The binder covered a mixed surface on the 8-oxo-dGTP diphosphatase of Flavobacterium lacus, made up of the start of the target's chain, several strands and loops, and the edges of nearby helices. Hydrophobic side chains lay there alongside both acidic and basic ones. The binder, a helical minibinder of 85 residues, faced this surface with its second, third and fourth helices. All structures and outcomes described here were computed rather than measured, so they are plausible but untested predictions.

Target sequence: MLNVTCAIILFQTKILVTQRSESMKLPLKWEFPGGKLEMGESEEACIIREIKEEINLNILPLKKLSNCIHDYGSFQINLIPFVAKHISGEIHLTEHKAYQLLDKKELLSLDWAEADLPIVEEFLKLEL

Starting binder sequence: MTAVERIFARERRRFARVEAALRARGLTAEDLRFELFKRIFKAFPAYMQRQGEERKQELWDELAAELRRQGIMTDHEFIRWLRSQ

Computed backbone of the complex, before any changes:
Amino acid sequence: MLNVTCAIILFQTKILVTQRSESMKLPLKWEFPGGKLEMGESEEACIIREIKEEINLNILPLKKLSNCIHDYGSFQINLIPFVAKHISGEIHLTEHKAYQLLDKKELLSLDWAEADLPIVEEFLKLEL
Amino acid sequence: MTAVERIFARERRRFARVEAALRARGLTAEDLRFELFKRIFKAFPAYMQRQGEERKQELWDELAAELRRQGIMTDHEFIRWLRSQ
Repeated sequence: MLNVTCAIILFQTKILVTQRSESMKLPLKWEFPGGKLEMGESEEACIIREIKEEINLNILPLKKLSNCIHDYGSFQINLIPFVAKHISGEIHLTEHKAYQLLDKKELLSLDWAEADLPIVEEFLKLEL
Repeated sequence: MTAVERIFARERRRFARVEAALRARGLTAEDLRFELFKRIFKAFPAYMQRQGEERKQELWDELAAELRRQGIMTDHEFIRWLRSQ
């Protein structure tokens, strides 16, 4: 099972969302940014590291949401989502095509990666 | 040679036999890289299913590392492809 952290980043009153790059001619879907959990790394350390590397933001994880397991038969992906707040840094994308800062009600208007949809749904039900 | 390295070597040899035909059909260098990835990835399921869970985790790490080492896929590209399935 491949473990992948991701973050719902609270940027002031908005939510930071990112769009995949055009690499490999994959659809330009929207996703919560994050990356692969490395051996010996905690989930919180992983998401803090990945967001710094990919977006140049320092974040504070506030709440872990439900793990989302996607089963492709011979392999599985475990998405490990955190709600986190922006602490410092200015947005600079190194791995994504674009970003948006959206209100919670606007999230469903995006063309999400299928694996991220359960995370969006759980977040929309969350009272913060 | 590890099991992962053997699978990569085998699939590269098989791919070499068809590479010219694929280029003649108009595939770019990036298209060819992705086609090679898909062939390698398709070769892993049967081998992975025969392994215990701890060994499967090691194989995922080895697959990702070898994809990166050979310049076939970055970790980021691999994760994106998996999340799009």

Each variant was made from the current lead, the best design up to that point, and was compared with it. Swap positions always refer to the binder.

The first variant combined three swaps in the fourth helix: E to V at position 77, F to R at position 78 and R to K at position 83. It was a poorer predicted binder than the starting design and was dropped. Originally, binder E77 had hydrogen bonded to target S23 and rested against target M24, while binder F78 had lain on target L2. Binder R83 had formed salt bridges with target E31 and D116. The variant could not be placed reliably on the target, so its contacts were unknown. Any of the swaps might have contributed, and none could be blamed individually.

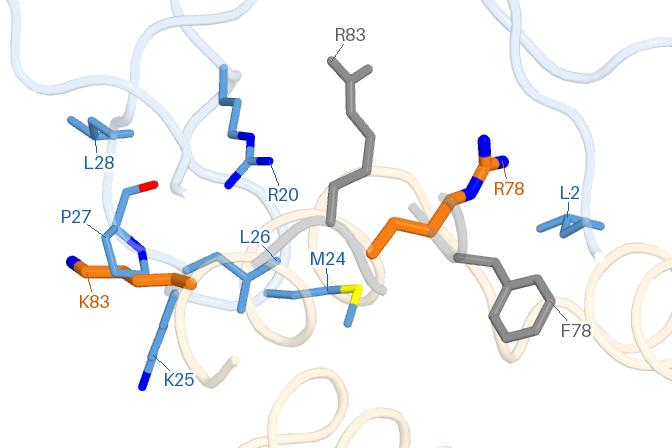
The swaps R to K at position 83 and F to R at position 78, overlaid on the earlier design's pose near target L2, R20 and M24 to L28, with old side chains in gray, new ones in orange and target residues in blue. Throughout, dashed lines are the polar contacts of just the one model drawn; the discussion ignores those that don't recur across predictions.

A swap of M to Y at position 48, in the second helix, was expected to enhance affinity, and this variant became the current lead. The methionine had only grazed target S74, whereas the tyrosine hydrogen bonded to the backbone of target M1. Elsewhere, binder I79 gained contact with target K36, and binder Q57 lost its own hydrogen bond to the M1 backbone. A rigid ring tipped with a hydroxyl probably suited this site because it could reach a polar group that methionine had left unused.

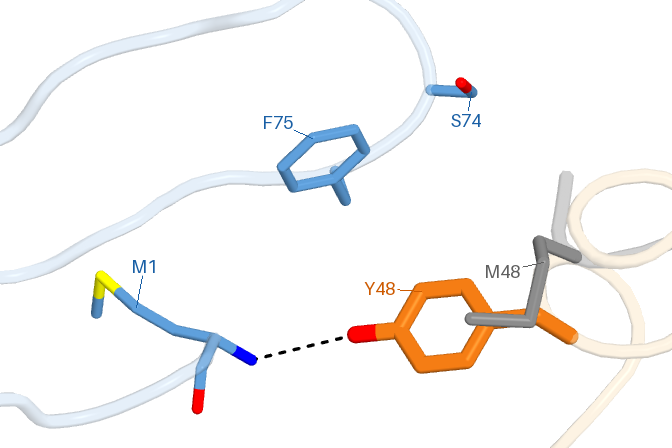
M to Y at position 48, shown with target M1, S74 and F75.

With E to D at position 77, predicted affinity fell sharply, and the swap was discarded. The glutamate had hydrogen bonded to target S23 and lain against target M24, but the model found no dependable binding arrangement for the aspartate variant. Aspartate keeps the negative charge and is one methylene group shorter. The result therefore suggested that charge alone was insufficient here, and that the side chain also needed glutamate's reach.

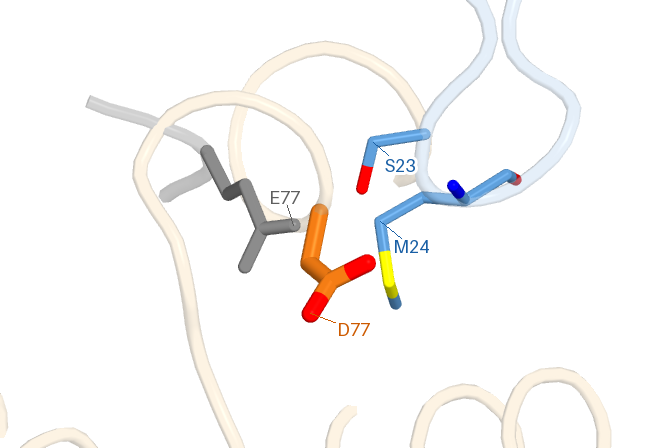
E to D at position 77, overlaid on the earlier design's pose beside target S23 and M24.

Swapping D to T at position 75 was predicted to be severely damaging, which left the current lead unchanged. Binder D75 sat at the start of the fourth helix, close to the like charge of target E38, and the threonine variant had no well-defined position on the target. The contacts did not explain the loss, since removing a repulsion would ordinarily help. Aspartate often stabilizes the first turn of a helix, so a role within the binder itself was possible.

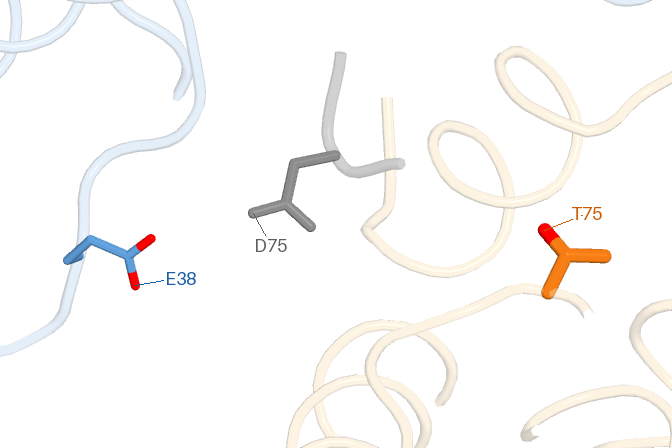
D to T at position 75, overlaid on the earlier design's pose next to target E38.

The variant with R to L at position 83 was a far poorer predicted binder and was set aside. Although it lay near target R20, the arginine had formed salt bridges with target E31 and D116 and had touched target L79 and A115. No trustworthy complex emerged with leucine, which could offer hydrophobic contact but no partner for the acidic groups. The site seemed to call for arginine's long, charged side chain. The earlier variant containing lysine was consistent with this, although its other swaps prevented a clean comparison.

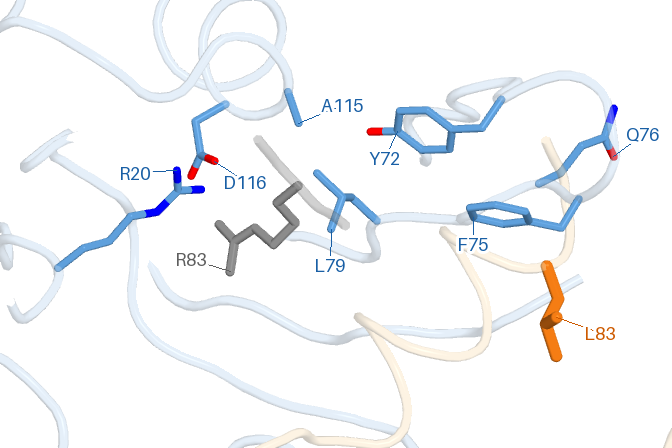
R to L at position 83, overlaid on the earlier design's pose among target R20, Y72, F75, L79, A115 and D116.

Changing E to Q at position 30, in the second helix, left predicted affinity about the same, and the swap was not kept. The glutamate had hydrogen bonded to the backbone of target M24, while the glutamine made no lasting contact with the target. That bond apparently contributed little, as can happen when water serves a polar group nearly as well as a protein partner does.

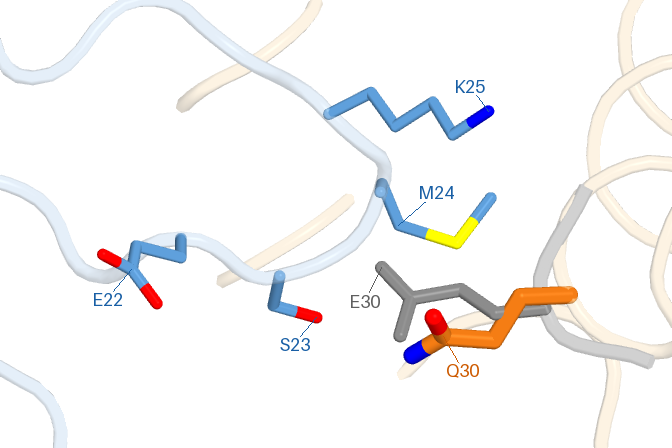
E to Q at position 30, shown with target E22, S23, M24 and K25.

A swap of E to I at position 77 was expected to reduce affinity greatly and was rejected. The model could not settle on a placement for this variant. Isoleucine might have suited target M24, but it could not replace glutamate's hydrogen bond to target S23, and its branching near the backbone is less favorable in a helix. Together with the aspartate result and the combined variant containing valine, this suggested that the position needed both length and a polar tip.

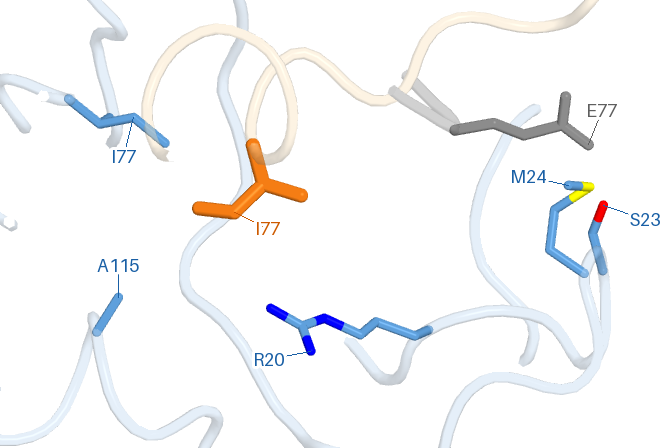
E to I at position 77, overlaid on the earlier design's pose with target R20, S23, M24, I77 and A115.

The swap of H to Q at position 76, in the fourth helix, was predicted to be tolerated, with no clear gain, so histidine stayed. The histidine had rested against target E95 and H96, whereas the glutamine hydrogen bonded to target E54. Elsewhere, binder E30, L82 and R83 gained contacts with target K25, Y72 and A115, respectively, and binder D75 was no longer close to target E38. These rearrangements appeared to amount to an even exchange.

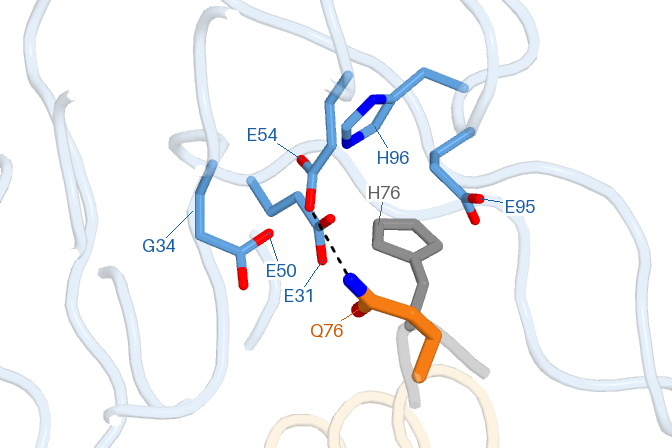
H to Q at position 76, shown with target E31, G34, E50, E54, E95 and H96.

Predicted affinity was also essentially unchanged by H to K at position 76, and this swap was not adopted. In place of histidine's contacts with target E95 and H96, the lysine formed salt bridges with target E50 and E54 and lay along target E54 and E95. A positive charge matched this acidic patch, but the cost of stripping water from charged groups and restraining a flexible side chain may have offset the benefit. The position seemed to accept several polar residues about equally.

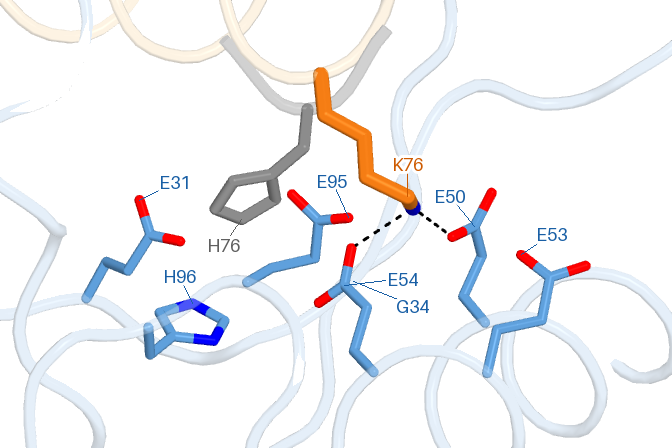
H to K at position 76, shown with target E31, G34, E50, E53, E54, E95 and H96.

Replacing Q with I at position 57, in the third helix, gave a poorer predicted binder, which was discarded. In the current lead the glutamine only brushed target M1 and N3, and the isoleucine variant yielded no reliable complex. Such light contacts did not readily account for the loss. Glutamine had bonded to the target M1 backbone in the starting design, however, so its ability to donate a hydrogen bond may have mattered.

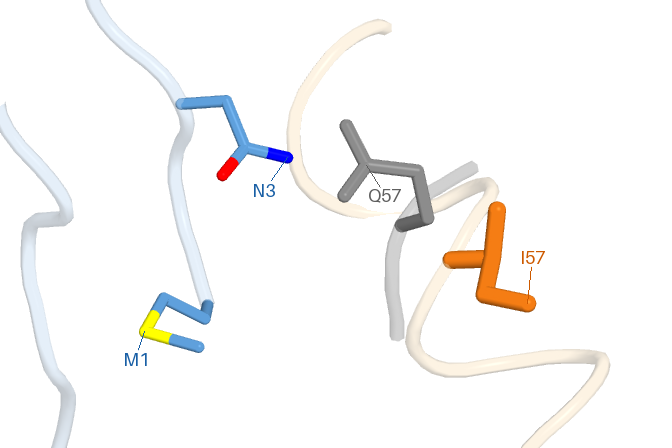
Q to I at position 57, overlaid on the earlier design's pose near target M1 and N3.

With P to L at position 45, in the second helix, predicted affinity rose substantially, and the variant became the current lead. The proline had touched target S74, and the leucine kept that contact while extending to target F75. Elsewhere, binder E58 met target M39, binder R80 hydrogen bonded to the backbone of target G34, and the backbone of binder R83 bonded to target Y72. Leucine probably helped by covering more of the aromatic ring of F75. Removing a proline may also have relaxed the helix and let the whole binder sit more closely.

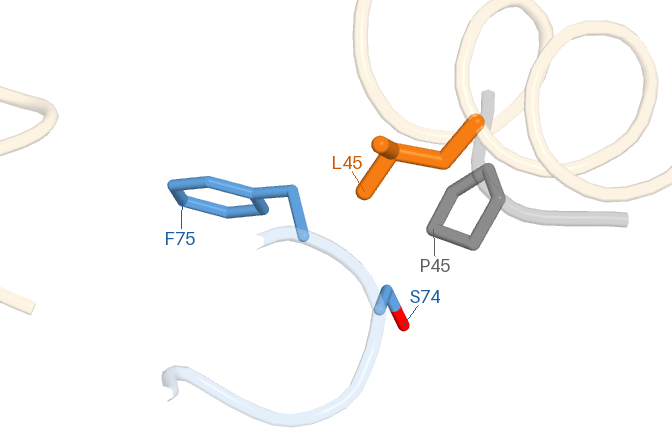
P to L at position 45, shown with target S74 and F75.

A swap of E to Y at position 30 was expected to have little effect on affinity and was not carried forward. In this lead the glutamate only skirted the target loop from E22 to K25. The tyrosine lay against target M24 and K25 and hydrogen bonded to the backbone of both, while binder H76 gained a bond to target E54. Since neither losing contact with glutamine nor adding it with tyrosine changed the prediction appreciably, position 30 appeared to be peripheral.

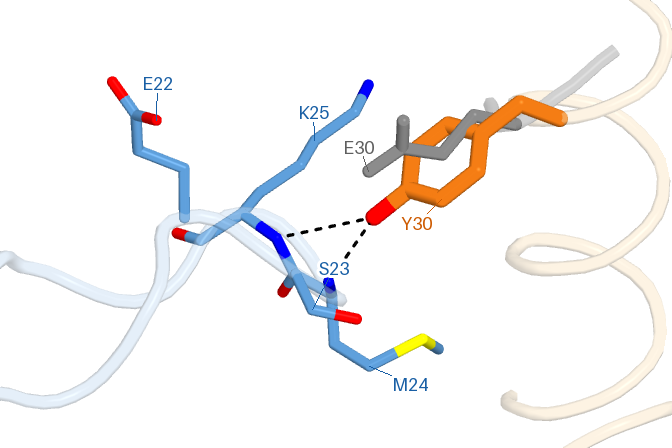
E to Y at position 30, shown with target E22, S23, M24 and K25.

The swap of Q to E at position 57 was predicted to be damaging, so glutamine was retained. In the current lead, the glutamine once again hydrogen bonded to the backbone of target M1, whereas the glutamate made only glancing contact with target M1 and N3. Binder Y48 and E53 also lost their bonds to that backbone, and binder D61 lost its bond to the backbone of target M39. New contacts from binder F34, H76 and I79 evidently did not compensate. Glutamate, like isoleucine, lacks a side-chain hydrogen bond donor, which suggested that the neutral amide was the useful feature.

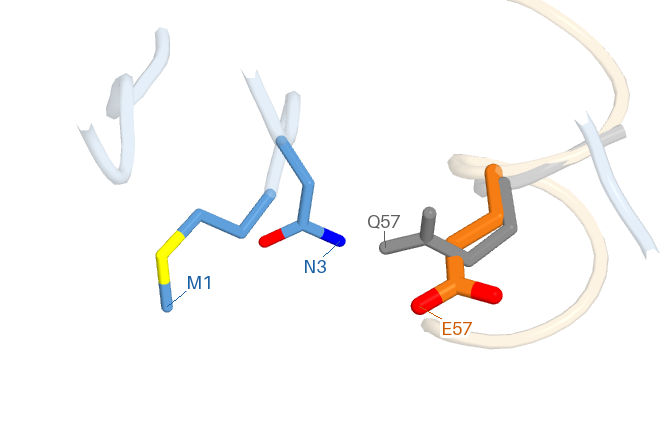
Q to E at position 57, shown with target M1 and N3.

Another variant combined E to Q at position 58, L to F at position 63 and L to A at position 82. It was a better predicted binder and became the current lead, carrying all three swaps forward. In the third helix, position 58 touched target M39 both before and after, and position 63 had no persistent target contact in either form. In the fourth helix, the smaller A82 still met target F75. Elsewhere, binder D61, H76 and F78 gained contacts with target M39, E54 and L2, respectively, while binder E77 lay less closely against target S23. Less negative charge near target E38, altered packing within the binder or a closer fit might each have helped, but no swap could be credited alone.

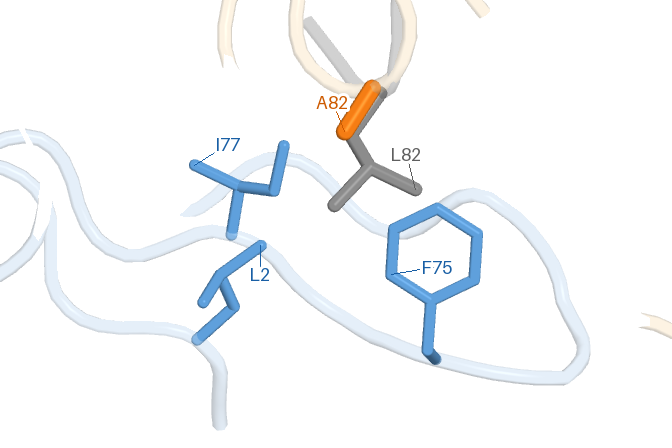
L to A at position 82, shown with target L2, F75 and I77.

The combination of A to P at position 29, Q to P at position 49 and W to Y at position 81 left predicted affinity roughly level and was not kept. Position 29, in the second helix, stayed clear of the target. Later in that helix, proline preserved glutamine's contact with target S74 but lost the hydrogen bond to its backbone. In the fourth helix, tyrosine lay against target M24 and L26, where tryptophan had only skimmed L26. Binder Y48 also gained contact with target F75, and binder R80 shifted its packing from target E31 to R20. The swaps may have been individually neutral or may have offset one another.

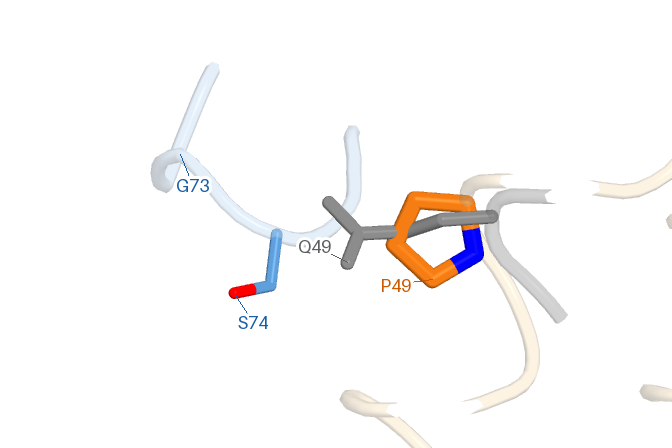
Q to P at position 49, shown with target G73 and S74.

On its own, A to P at position 29 was predicted to be tolerated without benefit, and the current lead stood. Neither residue made a stable contact with the target. Proline is often accommodated near the beginning of a helix, which may explain why it caused no apparent harm.

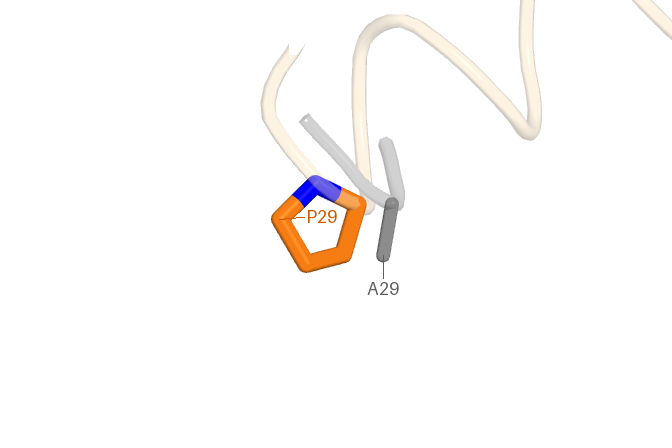
A to P at position 29, with no target residue near enough to be drawn.

Taken alone, Q to P at position 49 gave an equally good predicted binder and was not adopted. The glutamine had rested on target S74 and hydrogen bonded to its backbone, whereas the proline scarcely reached that residue. Binder Y48 again gained contact with target F75. The hydrogen bond was thus either dispensable or balanced by the new aromatic contact.

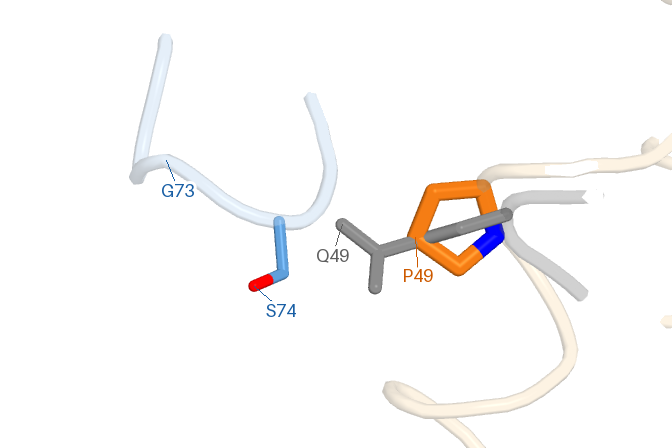
Q to P at position 49, shown with target G73 and S74.

The best design overall carried five swaps: P to L at position 45, M to Y at position 48, E to Q at position 58, L to F at position 63 and L to A at position 82. It was a far better predicted binder than the starting design, and its interface was modelled with confidence.

Final binder sequence: MTAVERIFARERRRFARVEAALRARGLTAEDLRFELFKRIFKAFLAYYQRQGEERKQQLWDEFAAELRRQGIMTDHEFIRWARSQ

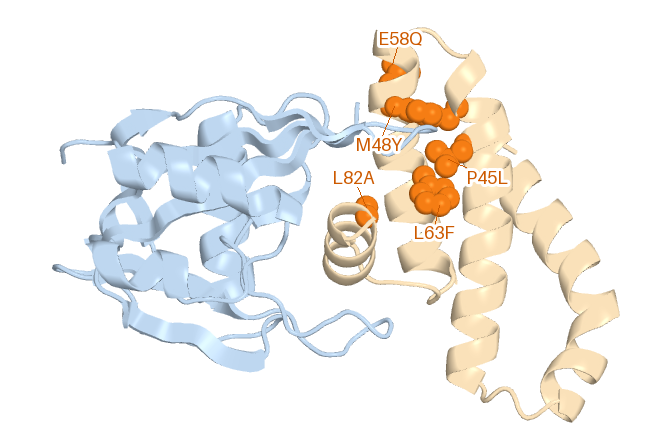
The whole final complex, with the target in pale blue, the binder in pale orange and the side chains that differ from the start as orange spheres.

Taken together, the predictions favored hydrophobic cover for target F75, provided by binder L45 alongside F41, W60 and A82. They also favored polar groups able to reach the backbone of target M1, with tyrosine at position 48 and a neutral amide at position 57, although Q57 lay against target M39 in the final model. In the fourth helix, they favored a full-length glutamate at position 77 for target S23 and M24, arginine at position 83 for target E31 and D116, and aspartate at position 75, for reasons the contacts left unclear. Binder F78 and I79 covered target L2, and binder R80 paired with target E31 and E54, but these residues were never varied alone. Positions 29, 30, 49 and 76 tolerated the swaps tried, and extra contacts at 30 and 76 brought no predicted gain. The changes to avoid, according to the predictions, were shortening E77, replacing Q57, E77 or R83 with a hydrophobic residue, making position 57 acidic, and exchanging D75 for threonine.